Designing a minibinder against a Knr4/Smi1-like protein

The target is a Knr4/Smi1-like domain-containing protein from Bacillales.

Target sequence: MIRKRNFDEIMDSLEHRNRSPKISEFTRKDCLFLYEKLADNSIEADHVFLSYEKAKKYNKEYHGDFSELKESHWIFAETGRGDFWIIDLDDIQSPPTVFFYDHDHGDFSPENMQNISIHILEWFELADLISQLHNKDFYDEDFRLKEHWKQKAIEEIEKIKKGLSNKLPFQLF

Starting binder sequence: MEIFAEFISLLKEARALGDEEAEEELKEMLRFLMENYEENFSEEELEEFEEMVKNFLVFKRELARKASQ

In silico complex, binder last:
């Protein structure tokens, strides 16, 4: 059984840090609690949430390497393939909208950053839902997701945001 | 991170690229791991094996990407 879980339910299941770090470079008060409470979290292979310390290190490194990256862009997560999940610290939306950067394009221009059209808390809902598909019994002998589970996953993703199942920057199935 | 999840992610990518050789290699490796996972490997050994396989597959993926340019 898989189902869309609400962010608060997911938050209870994630790995928490023992002590809040001192946070100086992350200015979004609406999602500051993520860094105050969470450790590094590999929710699933393409949704690896970075603790504050790791996110800080990544942003320092990649802003230095990619001059096209806006000063207000903040890498908050990564994939297992070296792509990035990004928010804009100056975003007028609250919580901020999630963007995806595919490292194969070689720059951070707006045309190469995909607007996923969900906010960062909904990103956790998506990550959690995909993680629930990591059940060996859902896959056939060729390691393809069985059709019933594929359709169920699409149905649950659509509960996060209408049209989301067709907007993802990677193959779900 | 569960190793099954990592292999499924890599399999999906190989299929999207149409890389049949990578797909078959990944399926063979995953089948081997599932048959041997809990009885033959410590948790530490599985983490080391997973890391070596991920590095190998990243390297092979980079070679295929460069060849397509």
């Amino acid at each position: 059984m898989i189902r869309k879980r609400n962010f608060d339910e997911i938050m209870d299941s994630l790995e928490h840090r023992n002590r809040s770090p001192k946070i100086s470079e992350f200015t979004r008060k609406d999602c500051l609690f993520l860094y105050e409470k969470l450790a590094d979290n590999s929710i699933e292979a393409d949704h690896v949430f970075l603790s504050y310390e790791k996110a800080k290190k990544y942003n320092k490194e990649y802003h230095g390497d990619f001059s096209e990256l806006k000063e207000s862009h903040w890498i908050f997560a990564e994939t297992g393939r070296g792509d990035f999940w990004i928010i804009d610290l100056d975003d007028i939306q609250s919580p901020p909208t999630v963007f995806f950067y595919d490292h194969d394009h070689g720059d951070f221009s707006p045309e190469n950053m995909q607007n996923i059209s969900i906010h960062i808390l909904e990103w956790f809902e998506l990550a959690d839902l995909i993680s629930q598909l990591h059940n060996k019994d859902f896959y056939d002998e060729d390691f393809r997701l069985k059709e019933h589970w594929k359709q169920k996953a699409i149905e649950e993703i659509e509960k996060i945001k209408k049209g989301l199942s067709n907007k993802l920057p990677f193959q779900l199935f | 991170m569960e190793i099954f999840a990592e292999f499924i992610s890599l399999l999906k990518e190989a299929r999207a690229l149409g890389d049949e050789e990578a797909e078959e290699e990944l399926k063979e490796m995953l089948r081997f791991l599932m048959e041997n996972y809990e009885e033959n490997f410590s948790e530490e050994e599985l983490e080391e094996f997973e890391e070596m396989v991920k590095n190998f597959l990243v390297f092979k993926r980079e070679l295929a990407r460069k060849a397509s340019q």

All structures and binding effects described here are predicted by computation, not measured in a laboratory.

1. Problem: Does the binder mutant with Met1Tyr, Phe4Glu and Leu30His retain less predicted affinity than its parent sequence, the starting design? Solution: Yes, far less. In the parent, Phe4 on helix 1 rests against target Lys136, Tyr139 and Phe143, Leu30 on helix 2 meets that same Phe143, and Met1 makes no lasting contact. The mutant cannot be placed reliably on the target. Polar replacements probably suit this aromatic patch poorly, though no single change can be blamed.

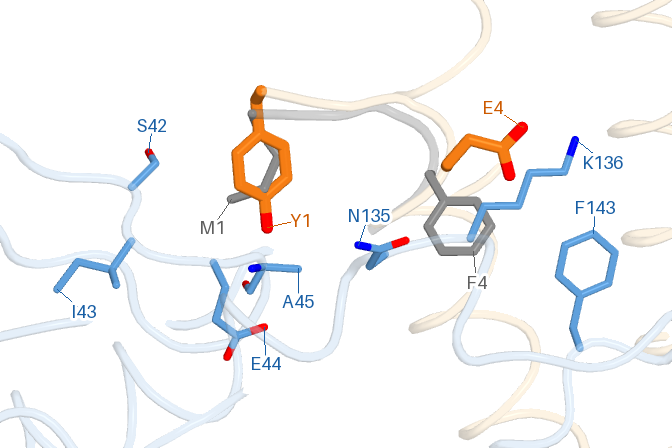
Phe4Glu and Met1Tyr (old side chains gray, new ones orange), with target residues including Ala45, Lys136 and Phe143 in blue. Each close-up shows one of several predicted models, with close polar atoms joined by dashes; the text counts only contacts that most of the models share.

2. Problem: Do Ile8Val and Leu30Arg reduce predicted binding? Solution: Yes, sharply, leaving no trustworthy model of the complex. The parent's Ile8 lies against target Tyr139. Valine shortens that side chain, while arginine puts a charge where leucine meets target Phe143, so either could spoil the nonpolar fit.

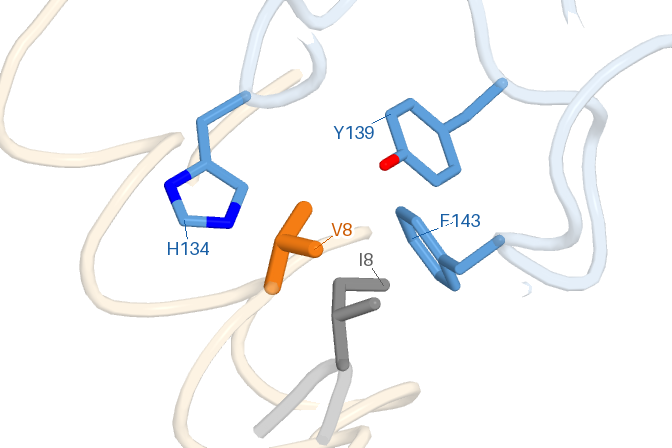
Ile8Val, with target His134, Tyr139 and Phe143.

3. Problem: A quick check on Arg15Tyr with Leu30Val: gain, loss or wash? Solution: A large predicted loss, with the binder's placement uncertain. The parent's Arg15 hydrogen-bonds to the backbone of target Asp142 and Phe143, which tyrosine is unlikely to reproduce. Valine stays nonpolar but may not reach that phenylalanine's ring.

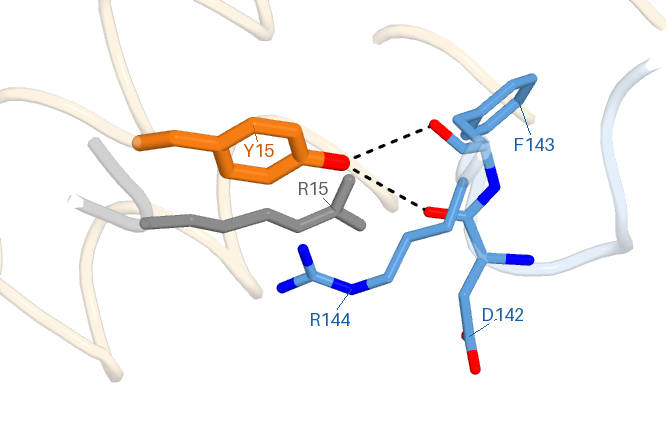
Arg15Tyr, with target Asp142, Phe143 and Arg144.

4. Problem: Do Phe4Tyr, Glu13Asn and Arg61Lys weaken or strengthen the modelled association? Solution: They weaken it. No dependable bound structure emerges, so we reason from the parent. Tyrosine adds a hydroxyl at the aromatic patch, asparagine cannot keep binder Glu13's salt bridge to target Arg81, and lysine alters another side chain touching that arginine. Any of these might contribute.

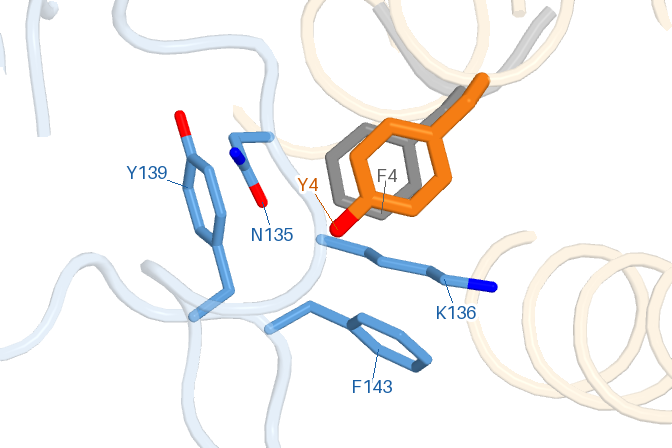
Phe4Tyr, with target Asn135, Lys136, Tyr139 and Phe143.

5. Problem: True or false: Ala5Gly with Leu33Ile makes a weaker predicted binder. Solution: False, it is predicted to be stronger, and it becomes the parent sequence. Binder Ala5 sits against target His134, whereas glycine only grazes target His134 and Ala45. Binder position 33 has no stable contact before or after. Losing a methyl group may let helix 1 settle better, but the contacts do not establish the cause.

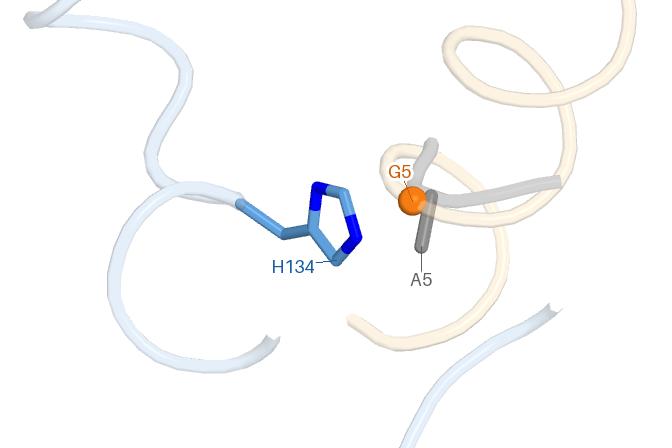
Ala5Gly, with target His134.

6. Problem: Do Gly5Met and Lys12Phe strengthen the binder's hold? Solution: No, predicted binding gets much weaker, and the mutant has no reliable placement. The parent's Lys12 lies along target Gln171, Leu172 and Phe173 and hydrogen-bonds to that glutamine's backbone. A phenyl ring cannot donate this bond, and methionine may crowd target His134.

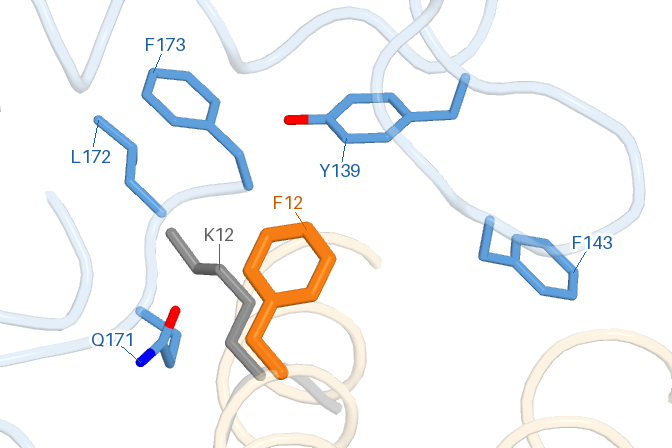
Lys12Phe, with target residues including Gln171, Leu172 and Phe173.

7. Problem: Does the mutant with Asn36Gly and Phe49Arg retain less affinity than the parent sequence? Solution: No, predicted affinity is about the same, and the parent stays. Neither position steadily touches the target, before or after. Elsewhere, binder Ala64 and Ser68 pick up target His103 while binder Glu6 leaves target Ala45, shifts that may offset each other.

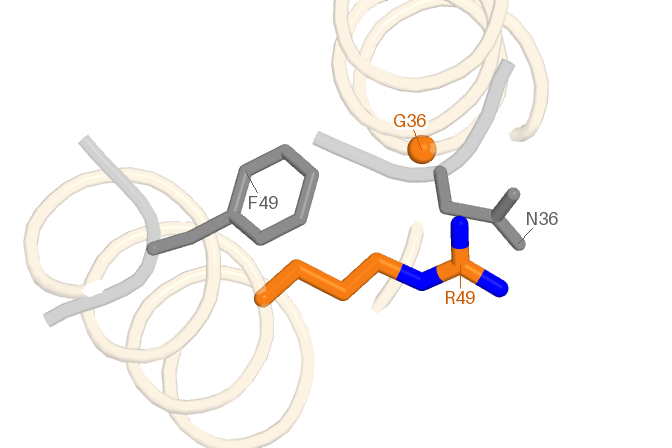
Asn36Gly and Phe49Arg, with no target residue near enough to draw.

8. Problem: Does Phe4Asp reduce predicted binding? Solution: Yes, it does. The parent's ring nestles among target His134, Asn135, Lys136, Tyr139 and Phe143, and aspartate keeps none of these contacts. New backbone hydrogen bonds, from binder Met1 and Ile3 to target Lys136 and His134 respectively, evidently fail to compensate. Because this change comes alone, it is good evidence that the site prefers a large nonpolar ring to a small charged group.

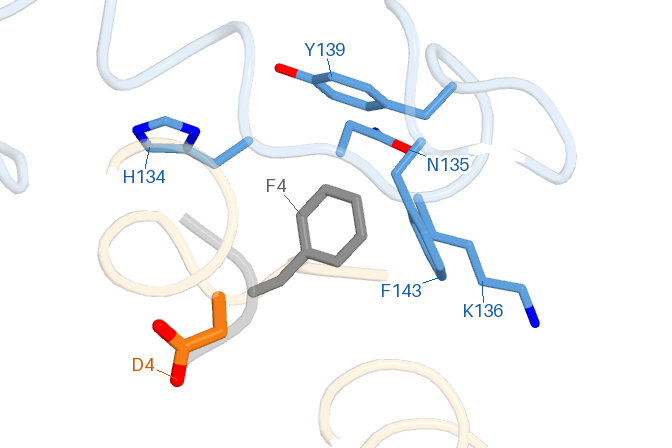
Phe4Asp, with target His134, Asn135, Lys136, Tyr139 and Phe143.

9. Problem: Gly5Ala, Glu13Val and Asn55Asp: gain, loss or wash? Solution: A predicted loss. Alanine again meets target His134, valine touches target Arg81 without glutamate's salt bridge, and binder position 55 stays out of steady contact. Binder Ser9 also loses its hydrogen bond to target Arg81, and binder Arg31 its polar links to target Glu141 and Asp142. The restored methyl group or the missing polar contacts could be responsible.

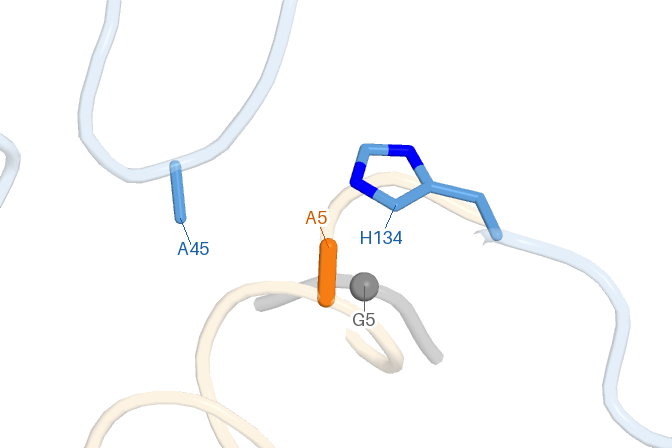
Gly5Ala, with target Ala45 and His134.

10. Problem: Do Glu6Tyr, Arg31Leu and Arg65Tyr weaken or strengthen the computed association? Solution: They weaken it. Leucine still touches target Phe143 but gives up arginine's salt bridge to target Asp142 and its hydrogen bond to the backbone of target Glu141. The tyrosines merely brush target Ala45 and Asp104, and binder Glu23 loses its bridge to target Arg144. The added hydrophobic surface seems a poor trade for these charge pairs.

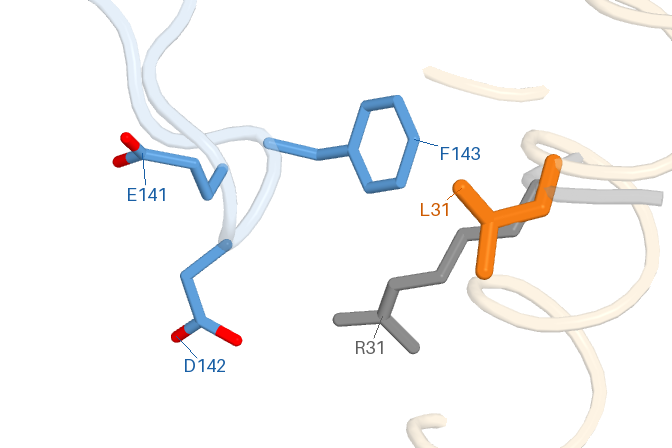
Arg31Leu, with target Glu141, Asp142 and Phe143.

11. Problem: True or false: Ala16Glu makes a weaker predicted binder. Solution: False; predicted binding barely shifts, and the parent stays. Alanine only skims target Gln171, while glutamate lies against it, bonds to its backbone and forms a salt bridge with target Arg81. However, binder Ser9 loses its bond to that arginine and binder Lys12 its packing against that glutamine, so the new contacts may simply displace old ones.

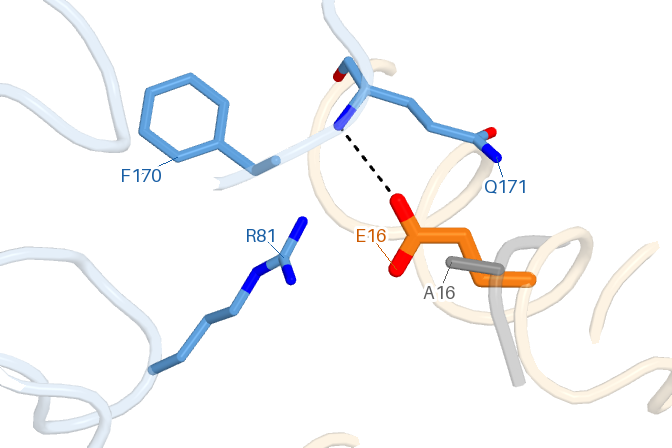
Ala16Glu, with target Arg81, Phe170 and Gln171.

12. Problem: Do Lys12Asn, Glu13Phe and Ala16Glu strengthen the binder's hold? Solution: Yes, predicted binding strengthens, and this mutant becomes the parent sequence. Asparagine exchanges lysine's contacts for a hydrogen bond to the backbone of target Leu172. Phenylalanine lies against target Arg81, whose salt bridge passes to binder Glu16, which also meets target Phe170 and Gln171. Elsewhere, binder Arg61 gains a bridge to target Asp83, although binder Arg31 loses its polar links. Since Ala16Glu alone is neutral, the gain appears to need one or both of its companions, perhaps because a shorter residue 12 leaves room for the glutamate.

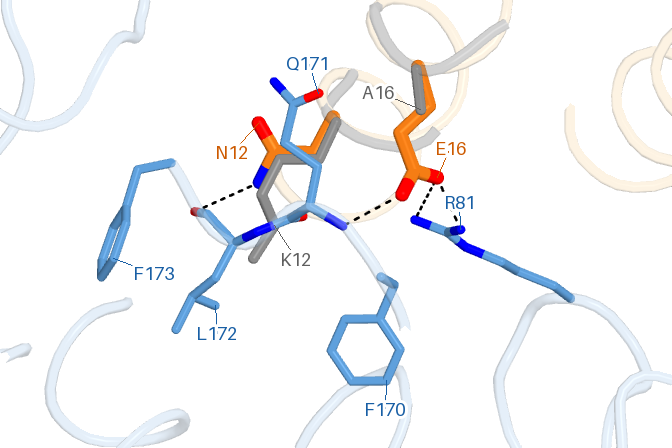
Lys12Asn and Ala16Glu, with target Arg81, Phe170, Gln171, Leu172 and Phe173.

13. Problem: Does the mutant with Asn12Gln and Ser42Thr retain less predicted affinity than the parent sequence? Solution: No, it retains about the same and is not carried forward. Glutamine keeps the hydrogen bond to the backbone of target Leu172 and adds some packing there, while binder loop position 42 makes no lasting contact either way. Both amides seem to serve.

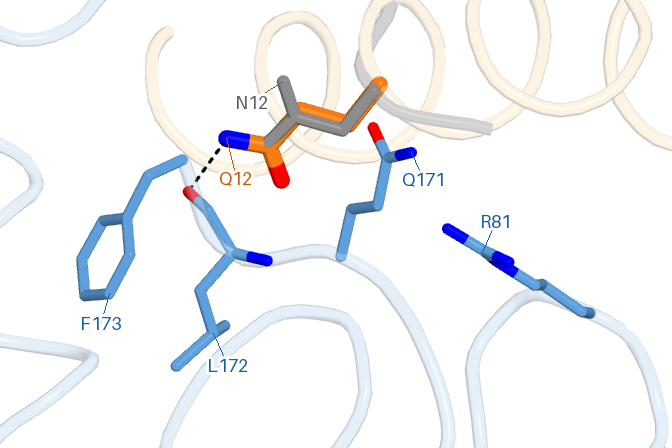
Asn12Gln, with target Arg81, Gln171, Leu172 and Phe173.

14. Problem: Does Glu50Ala reduce predicted binding? Solution: No, it increases it, and the change is kept. Neither side chain at this helix 3 position steadily touches the target, so direct contacts offer no explanation. Binder Glu62 no longer sits near the like charge of target Asp104, which may ease repulsion, and alanine may also stabilize the helix.

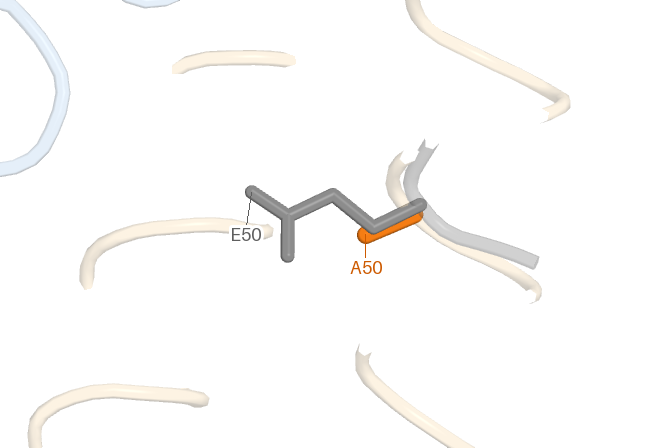
Glu50Ala, with no target residue near enough to draw.

15. Problem: A quick check on Met34Val with Phe56Tyr: gain, loss or wash? Solution: A predicted gain, and both changes are kept. Valine meets target Lys136 and Phe143 just as methionine does, and binder position 56 has no stable contact before or after. A compact, less flexible side chain may fit better, but the contacts do not reveal which change helps.

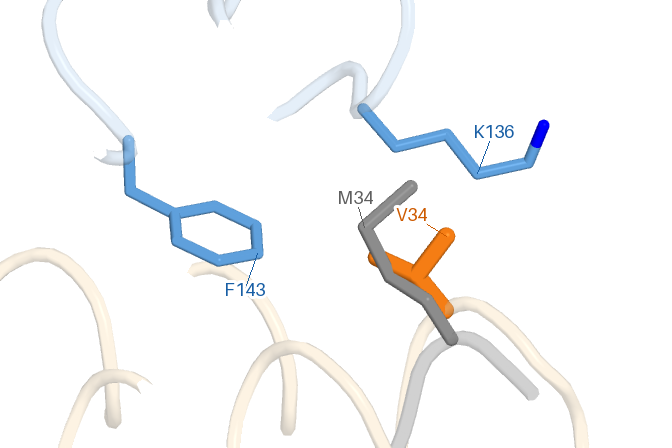
Met34Val, with target Lys136 and Phe143.

This mutant is the best design overall and is predicted to bind far better than the start. It carries Ala5Gly, Lys12Asn, Glu13Phe, Ala16Glu, Leu33Ile, Met34Val, Glu50Ala and Phe56Tyr.

Final binder sequence: MEIFGEFISLLNFARELGDEEAEEELKEMLRFIVENYEENFSEEELEEFAEMVKNYLVFKRELARKASQ

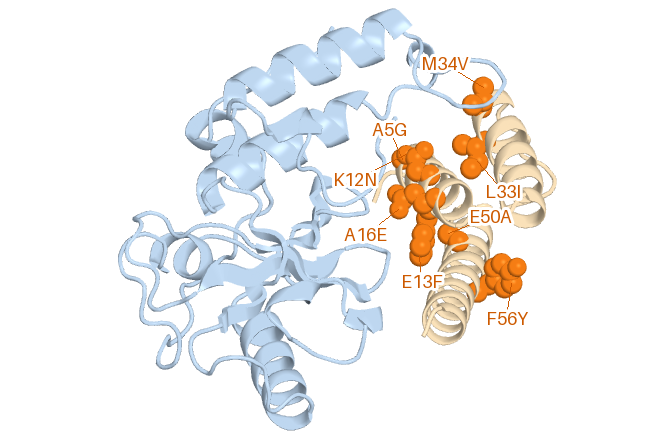
The final complex, with the target pale blue, the binder pale orange and side chains that differ from the start as orange spheres.

What does this target want from a binder? The predictions favor nonpolar cover over target Lys136, Tyr139 and Phe143, supplied by binder Phe4, Ile8, Leu30 and Val34. Beside this patch they favor long, positive side chains: binder Arg15 bonds to the target backbone, binder Lys27 pairs with target Asp142, and binder Arg31 rests on target Phe143.

Around target Arg81, the favored binder combination is an amide at position 12, an aromatic ring at 13 and glutamate at 16. Binder Ser9 hydrogen-bonds to target Asp46, while binder Arg61 and Arg65 complement the acidic cluster of target Asp83, Asp102 and Asp104.

The clearest thing to avoid is an acidic residue at binder position 4. With less certainty, because the changes come in groups, the predictions also disfavor enlarging the binder's Gly5, replacing its Leu30 or Arg15, putting a ring at position 12, or leaving target Arg81 without an acidic partner.